# Designing a minibinder against a DUF3830 family protein

A tryptophan sits on a strand of the target, a bacterial DUF3830 family protein, with the site's loops around it. Our starting minibinder, 89 residues long, meets this surface with two helices and a tail loop. Nothing here has been made or assayed: structures and outcomes alike are computed.

Target sequence: MDQLKITIGNEIVRARLLEEEAPNVCKVIKKHCPLQGKLNHAKICDNEVFFQAPFFIEEKENFQLPQAGDIGFWNVRQTICVWYDDMKPLGPTICFARIIDNLKGFQKEARKTWEKQGTKIEFQLIG

Starting binder: GLTKEERKEQEKKKLTEEAFRLIYAARNNPKRLKFIALGNIDYMTFWFSFDELAELAKQLPEDLRKVFLESLKEVREARKRGETLMFPQ

The predicted pose of the binder on its target:
């Protein structure tokens, strides 16, 4: 089972790839790792951060309303999104990973982006 | 720094630049271009009126402007039906 090592600010976080639910999307994500970006905080919904992906995914796998800890791809804006705490999502996305370790560390760094955008984030494939 | 109005205008500019970048990137893929235009225009209605979006379209070359304006019309019609195009099935 492949995992993502997520570096966000000074925190290291781990996520599980949802390879059974989103097999083809996960292949694309793995192909493009390591992924790097600068975080933006969503301004029209709560507790979501995102960064631009250098690729486009049309295939809809595990297309559902996200929950806290979910990582997804919003193909309209070509963004990788992380919903890091309780919220009411605007709509479904391609959910391809889920945080399984150090969600509190993610939350701490992600909350800061509301006022100061641009925190560096990196996804690395492990395992 | 910036006032509330200035921050809102900066965000609107950023949203426009990002939407246009995606539209230009899809220029030679008609299906993707339509998909991108519909979703981004619908999202931009949180920040722009329909008249403001029609004005923005003038910044695009003729081929992209036609798709943008057609997509704007579709977003307007979807809104009348209570539908969203930001999360296309």
């Amino acid at each position: 089972m492949d995992q993502l090592k997520i570096t966000i600010g000074n925190e290291i976080v781990r996520a599980r790839l949802l390879e059974e639910e989103a097999p083809n999307v996960c292949k694309v994500i793995k192909k493009h790792c390591p992924l790097q970006g600068k975080l933006n905080h969503a301004k029209i919904c709560d507790n979501e951060v995102f960064f631009q992906a250098p690729f486009f995914i049309e295939e809809k796998e595990n297309f559902q309303l996200p929950q806290a800890g979910d990582i997804g791809f919003w193909n309209v804006r070509q963004t990788i999104c992380v919903w890091y705490d309780d919220m009411k999502p605007l709509g479904p996305t391609i959910c391809f990973a889920r945080i399984i370790d150090n969600l509190k560390g993610f939350q701490k760094e992600a909350r800061k982006t509301w006022e100061k955008q641009g925190t560096k984030i990196e996804f690395q494939l492990i395992g | 720094g910036l006032t509330k109005e200035e921050r809102k205008e900066q965000e609107k500019k950023k949203l426009t630049e990002e939407a246009f970048r995606l539209i230009y990137a899809a220029r030679n893929n008609p299906k993707r271009l339509k998909f991108i235009a519909l979703g981004n225009i619908d999202y931009m209605t949180f920040w722009f009126s329909f008249d403001e979006l029609a004005e923005l379209a003038k910044q695009l070359p003729e081929d992209l402007r036609k798709v943008f304006l057609e997509s704007l019309k579709e977003v307007r019609e979807a809104r009348k039906r209570g539908e969203t195009l930001m999360f296309p099935q």

That tryptophan is the target's Trp74. Each mutant edits the binder and is compared with the incumbent, the best design so far.

## The second helix and the target's loops

The Phe35 to Tyr mutant should bind the target far less avidly than the incumbent. On the second helix, Phe35 rests against the target's Phe56, Asn75 and Val76. The edit adds only a hydroxyl, yet the mutant has no reliable pose, so contacts cannot explain the loss.

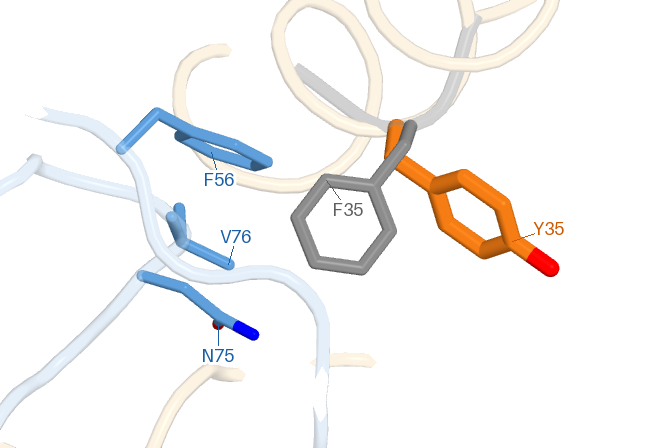
Phe35 to Tyr, overlaid on the earlier pose near target Phe56, Asn75 and Val76, with the old side chain gray, the new orange and the target blue. Throughout, dashed lines are the polar contacts of just the one model drawn; some don't hold up in repeat predictions, and the text doesn't count them.

The binder bearing Tyr43 to His is predicted to underperform the incumbent badly. Further along the helix, Tyr43 lies against the target's Ile44, Trp74 and Arg77. No dependable pose emerges, but the smaller, more polar histidine may cover this surface poorly.

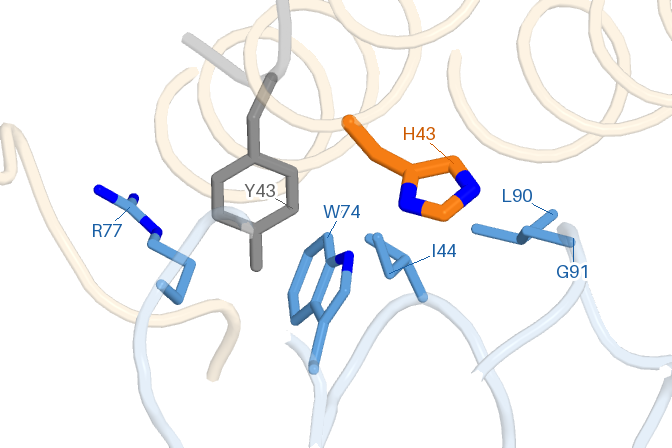
Tyr43 to His near target Ile44, Trp74 and Arg77.

Modelling Arg32 to Ile, Ile36 to Val and Met86 to Asn together suggests much poorer binding. Arg32 and Ile36 both touch the target's Phe56, and Arg32 forms a salt bridge with target Glu58. In the tail, Met86 contacts target Trp74. The mutant's placement is uncertain, and no single edit can be blamed.

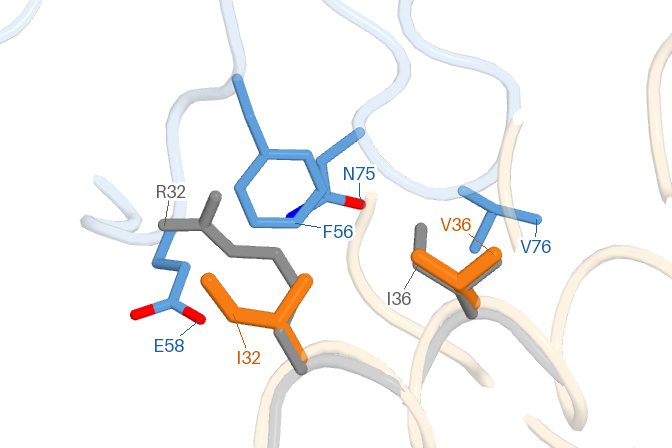
Arg32 to Ile and Ile36 to Val, overlaid on the earlier pose near target Phe56 and Glu58.

## The first helix and the target's strands

Variant Glu18 to Trp behaves in the model as an improved binder and becomes the incumbent. Glu18, on the first helix, forms a salt bridge with the target's Arg77. Tryptophan instead spreads across target Phe50, Gln52, Arg77 and Thr79 and hydrogen bonds to the Arg77 backbone. Binder Phe46 also reaches target Leu90. Burying a broad ring that can donate a hydrogen bond is probably worth more here than the charge pair.

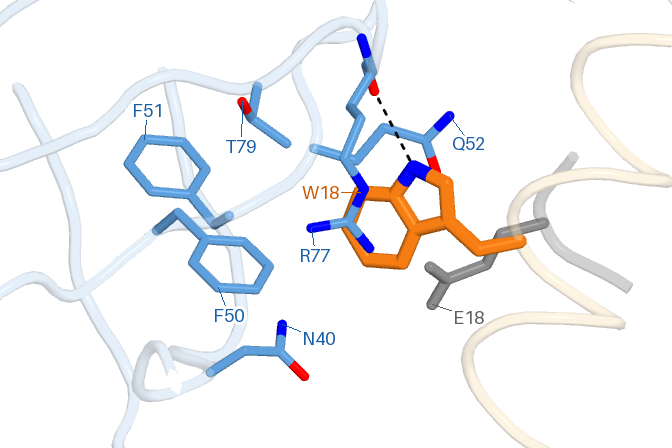
Glu18 to Trp among target Phe50, Gln52, Arg77 and Thr79.

## In and around the helical contact face

Predicted binding under Leu38 to Glu is improved, and the edit is carried forward. Neither side chain at this second-helix position keeps contact with the target. Binder Trp47 gains packing against target Lys43, but any effect of the glutamate appears indirect.

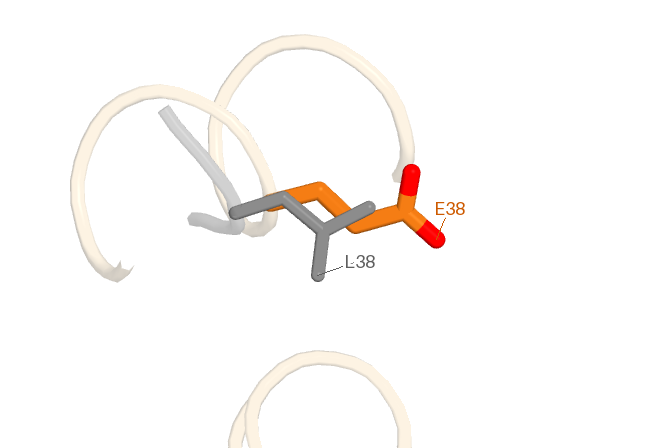
Leu38 to Glu, with no target residue close enough to draw.

The mutant combining Lys14 to Arg, Arg32 to Trp and Phe35 to Tyr should bind far less avidly than the incumbent. Lys14, on the first helix, only grazes the target's Gln117, while Arg32 and Phe35 share target Phe56. The salt bridge to target Glu58 is necessarily sacrificed, but without a credible pose we cannot apportion the loss.

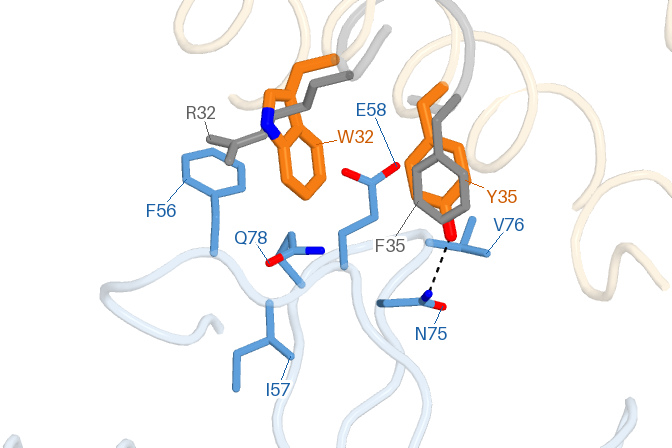
Arg32 to Trp and Phe35 to Tyr near target Phe56, Glu58 and Val76.

The binder bearing Arg32 to Tyr is expected to fall far short of the incumbent. Tyrosine touches and hydrogen bonds to the target's Glu58, but the salt bridge and the packing on target Phe56 disappear. Binder Ile36 also leaves Phe56, and Trp47 leaves target Lys43. A neutral hydrogen bond seems a poor substitute for arginine's charge and reach.

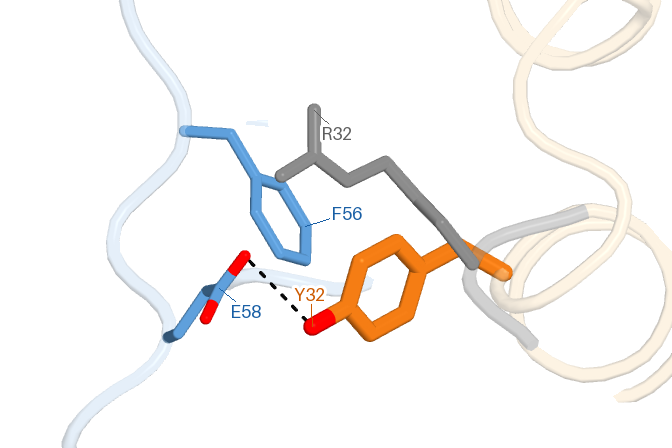
Arg32 to Tyr beside target Phe56 and Glu58.

## The tail and the helices beside it

Modelling Phe87 to Tyr suggests poorer binding. Either ring at this tail position nestles against the target's Trp74, Leu90, Gly91 and Pro92, while target Phe56 trades binder Phe35 for Ala25. The hydroxyl finds no partner on the target and may be costly to bury in so nonpolar a spot.

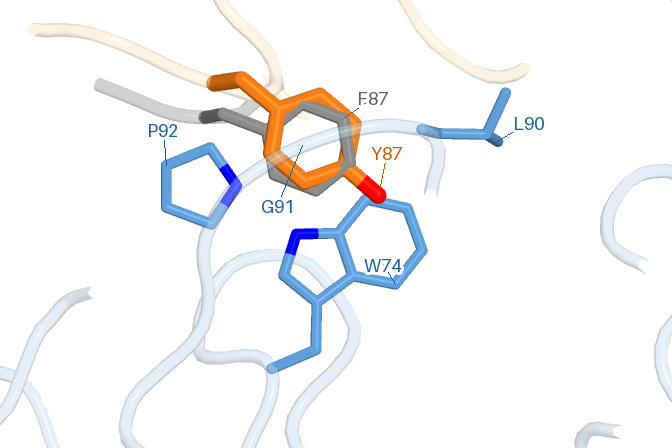
Phe87 to Tyr against target Trp74, Leu90, Gly91 and Pro92.

The variant with Arg21 to Asn, Leu22 to Lys and Phe46 to Met behaves computationally as a severely compromised binder. On the first helix, Arg21 hydrogen bonds to the target's Gln52, and Leu22 lies against target Arg77 and Gln78. On the second, Phe46 covers target Ile44 and Leu90. Lysine beside arginine could be repulsive, but the pose is unresolved and the edits are inseparable.

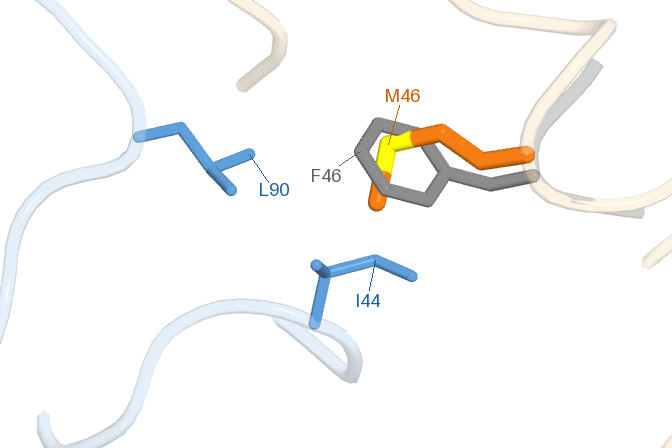
Phe46 to Met, overlaid on the earlier pose near target Ile44 and Leu90.

Predicted binding under Pro88 to Gln is heavily impaired. Both residues make a backbone hydrogen bond to the target's Lys60, but binder Met86 loses its own to target Trp74. Farther off, Ala25 again replaces Phe35 against target Phe56, and Arg32 packs against target Glu58. Proline restricts backbone rotation, so it plausibly holds the tail in shape.

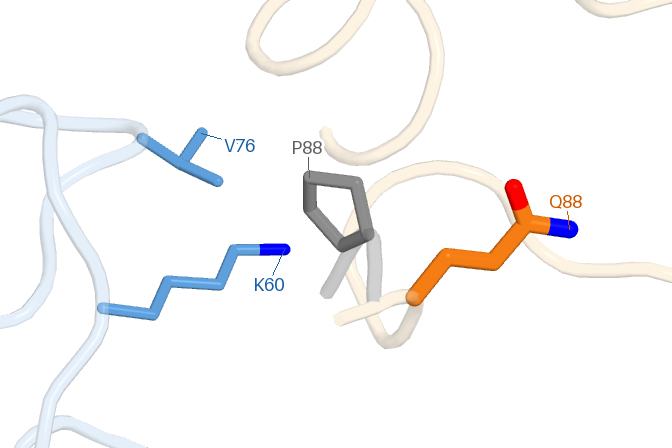
Pro88 to Gln beside target Lys60 and Val76.

## Along the second helix

The Tyr43 to Glu mutant should bind far less avidly than the incumbent. Tyr43 rests on the target's Trp74 and Arg77, and although glutamate could in principle pair with that arginine, no convincing pose results. Taken with histidine, this suggests the position needs a sizeable hydrophobic ring.

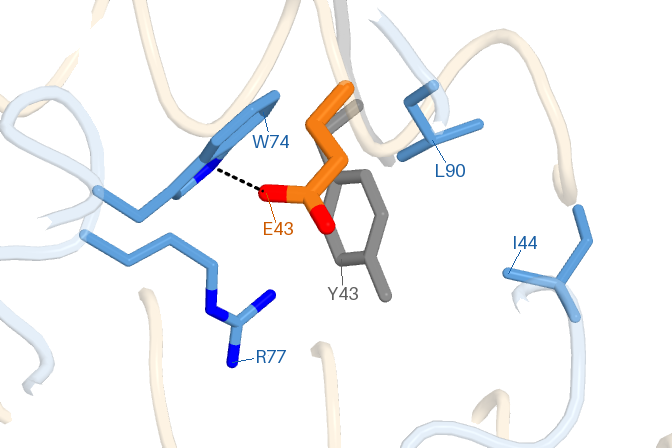
Tyr43 to Glu near target Trp74, Arg77 and Leu90.

The binder bearing Arg32 to Ile alone is predicted to underperform by a wide margin. Isoleucine keeps the contact with the target's Phe56 but cannot pair with target Glu58. Elsewhere, binder Tyr43 gains target Leu90 and Trp47 loses target Lys43. Tyrosine and isoleucine each preserve part of arginine's role, but both lack the charge, which is likely what matters.

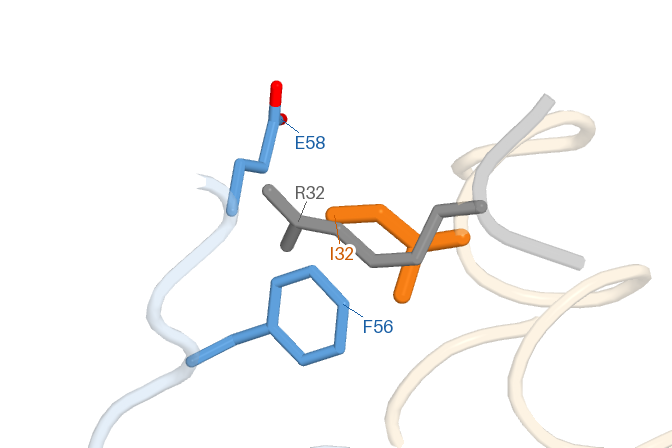
Arg32 to Ile beside target Phe56 and Glu58.

Modelling Tyr43 to Phe suggests better binding, making this mutant the incumbent. The ring still meets the target's Trp74 and Arg77, so the contacts alone do not explain the gain. Removing a hydroxyl with no target partner may make burial cheaper, consistent with the results for histidine and glutamate.

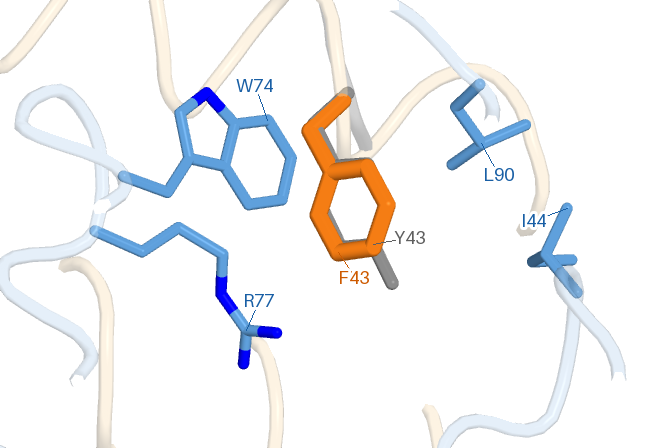
Tyr43 to Phe near target Ile44, Trp74, Arg77 and Leu90.

## The two ends of the binder

Variant Glu11 to Trp behaves in the model as a much weaker binder. Both side chains, early in the first helix, touch the target's Lys43. However, the binder shifts, and Trp18 loses its packing on target Gln52 and its hydrogen bond to the target's Arg77 backbone. The extra bulk may dislodge a more valuable contact.

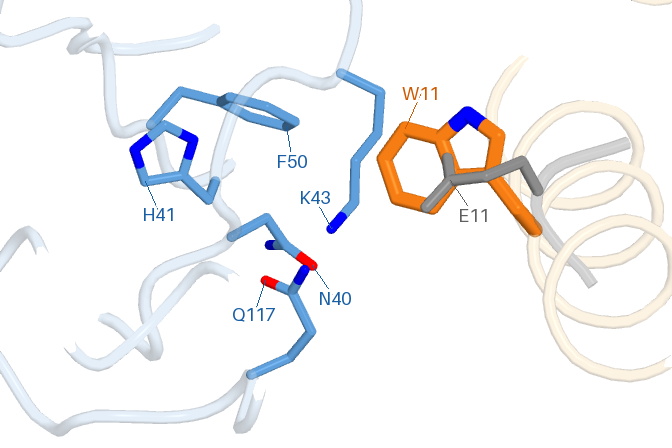
Glu11 to Trp near target Asn40, Lys43 and Phe50.

Predicted binding under Met86 to Phe is sharply impaired. Met86 packs against the target's Trp74 and bonds to it through the backbone, whereas phenylalanine touches target Val76 instead. Binder Phe87 leaves target Gly91, and Pro88 and Gln89 lose their backbone bonds to target Lys60. The rigid ring seems to unseat the tail, which new packing by binder Arg32 and Phe43 does not offset.

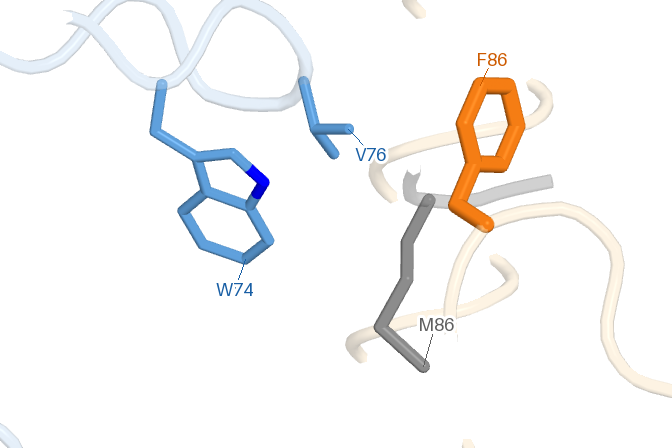
Met86 to Phe beside target Trp74 and Val76.

## The target's loops and the binder's periphery

The Phe35 to Tyr mutant, made on the current incumbent, should bind more avidly, and the edit is kept. The ring retains the target's Asn75 and Val76 and now also touches and hydrogen bonds to target Glu58. Binder Leu22 gains target Phe56, while Ile36 and Pro88 gain Val76. This same edit fared very poorly in the starting design. Since then Trp18, Glu38 and Phe43 have arrived, perhaps seating the binder so that the hydroxyl finds a partner. An edit's value can depend on its background.

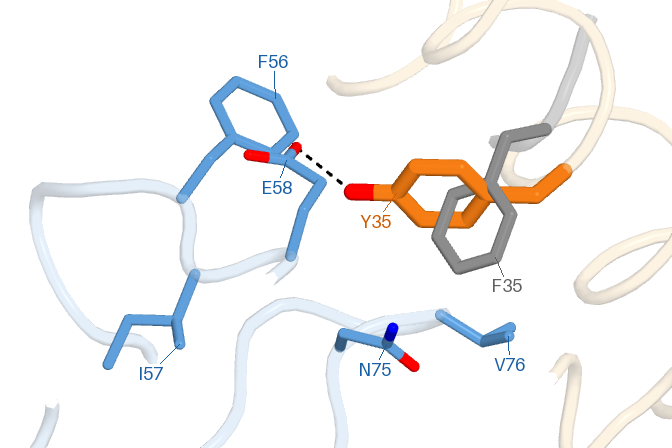
Phe35 to Tyr near target Glu58, Asn75 and Val76.

The binder bearing Met86 to Lys is expected to underperform the incumbent greatly. Lysine puts a charge where methionine lies against the target's Trp74, and no trustworthy pose remains. Together with phenylalanine, this hints that the tail needs something both flexible and uncharged here.

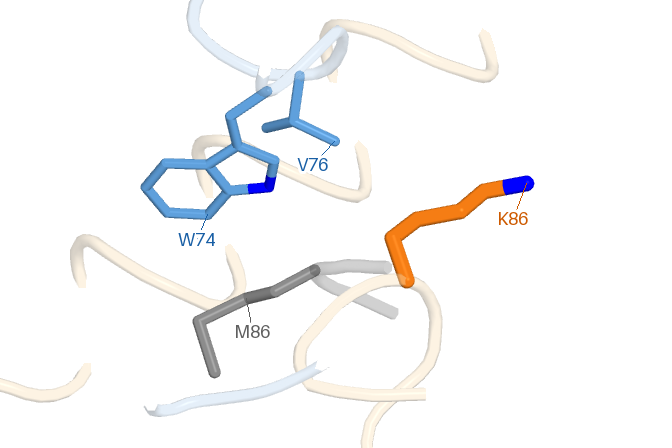
Met86 to Lys, overlaid on the earlier pose near target Trp74 and Val76.

Modelling Lys8 to Ile, Arg79 to Lys and Thr84 to Ser together suggests better binding, and all three are carried forward. These positions, in the first helix, fourth helix and tail respectively, have no lasting target contact before or after. Binder Met86 even stops packing against target Trp74. The contacts do not account for the gain, and no edit can be singled out.

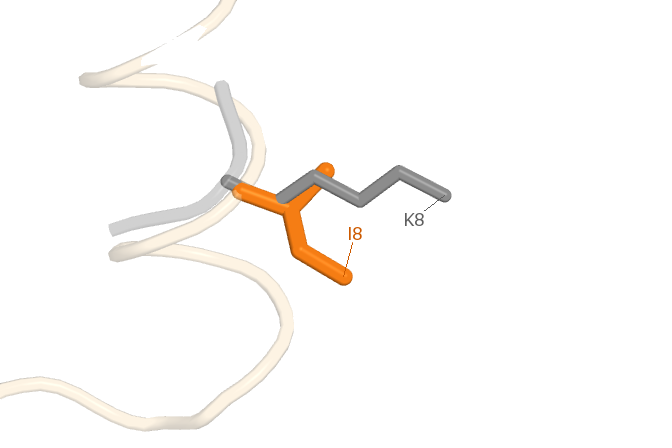
Lys8 to Ile, with no target residue near enough to show.

The variant with Trp18 to Gln, Tyr35 to Phe and Gly39 to Asp behaves in the prediction as a far poorer binder. It gives up the large ring on the target's strands and the hydroxyl bonded to target Glu58. It also adds a charge on the second helix, where glycine just brushes target Val76. With no clear pose, any of these could be responsible.

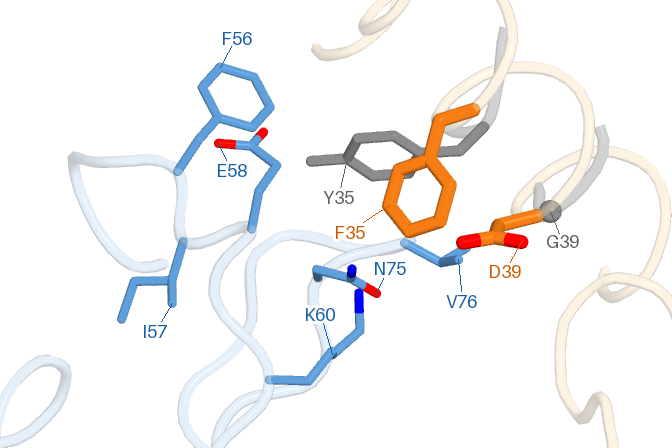
Tyr35 to Phe and Gly39 to Asp, overlaid on the earlier pose near target Glu58 and Val76.

## The whole interface

The best design carries Lys8 to Ile, Glu18 to Trp, Phe35 to Tyr, Leu38 to Glu, Tyr43 to Phe, Arg79 to Lys and Thr84 to Ser. It is predicted to bind far better than the starting binder, with a confidently modelled interface.

Final binder: GLTKEERIEQEKKKLTEWAFRLIYAARNNPKRLKYIAEGNIDFMTFWFSFDELAELAKQLPEDLRKVFLESLKEVREAKKRGESLMFPQ

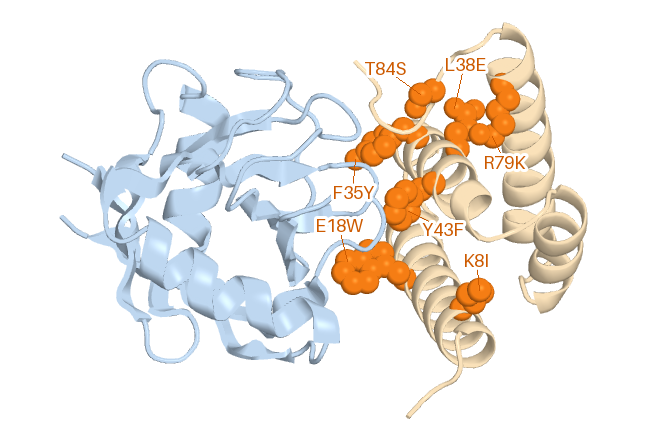
The final complex, with the target pale blue, the binder pale orange and the changed side chains as orange spheres.

The predictions favor tryptophan at binder position 18, covering the target's Phe50 and Arg77, and phenylalanines at 43 and 87 around target Trp74. Target Glu58 is best served by arginine at 32 and, once the other supporting edits are present, tyrosine at 35. In the tail, Met86 and Pro88 appear to preserve the backbone hydrogen bonds. Binder Arg21, Leu22, Ile36, Asn40, Phe46 and Trp47 also contact the target, though none was varied alone.

The predictions argue against neutral replacements at 32, polar groups at 43 and 87, a bulky ring at 11 or 86, lysine at 86, and loosening the backbone at 88. In these models, the target prefers aromatic rings on its nonpolar patches, with hydroxyls and charges placed where a partner awaits them.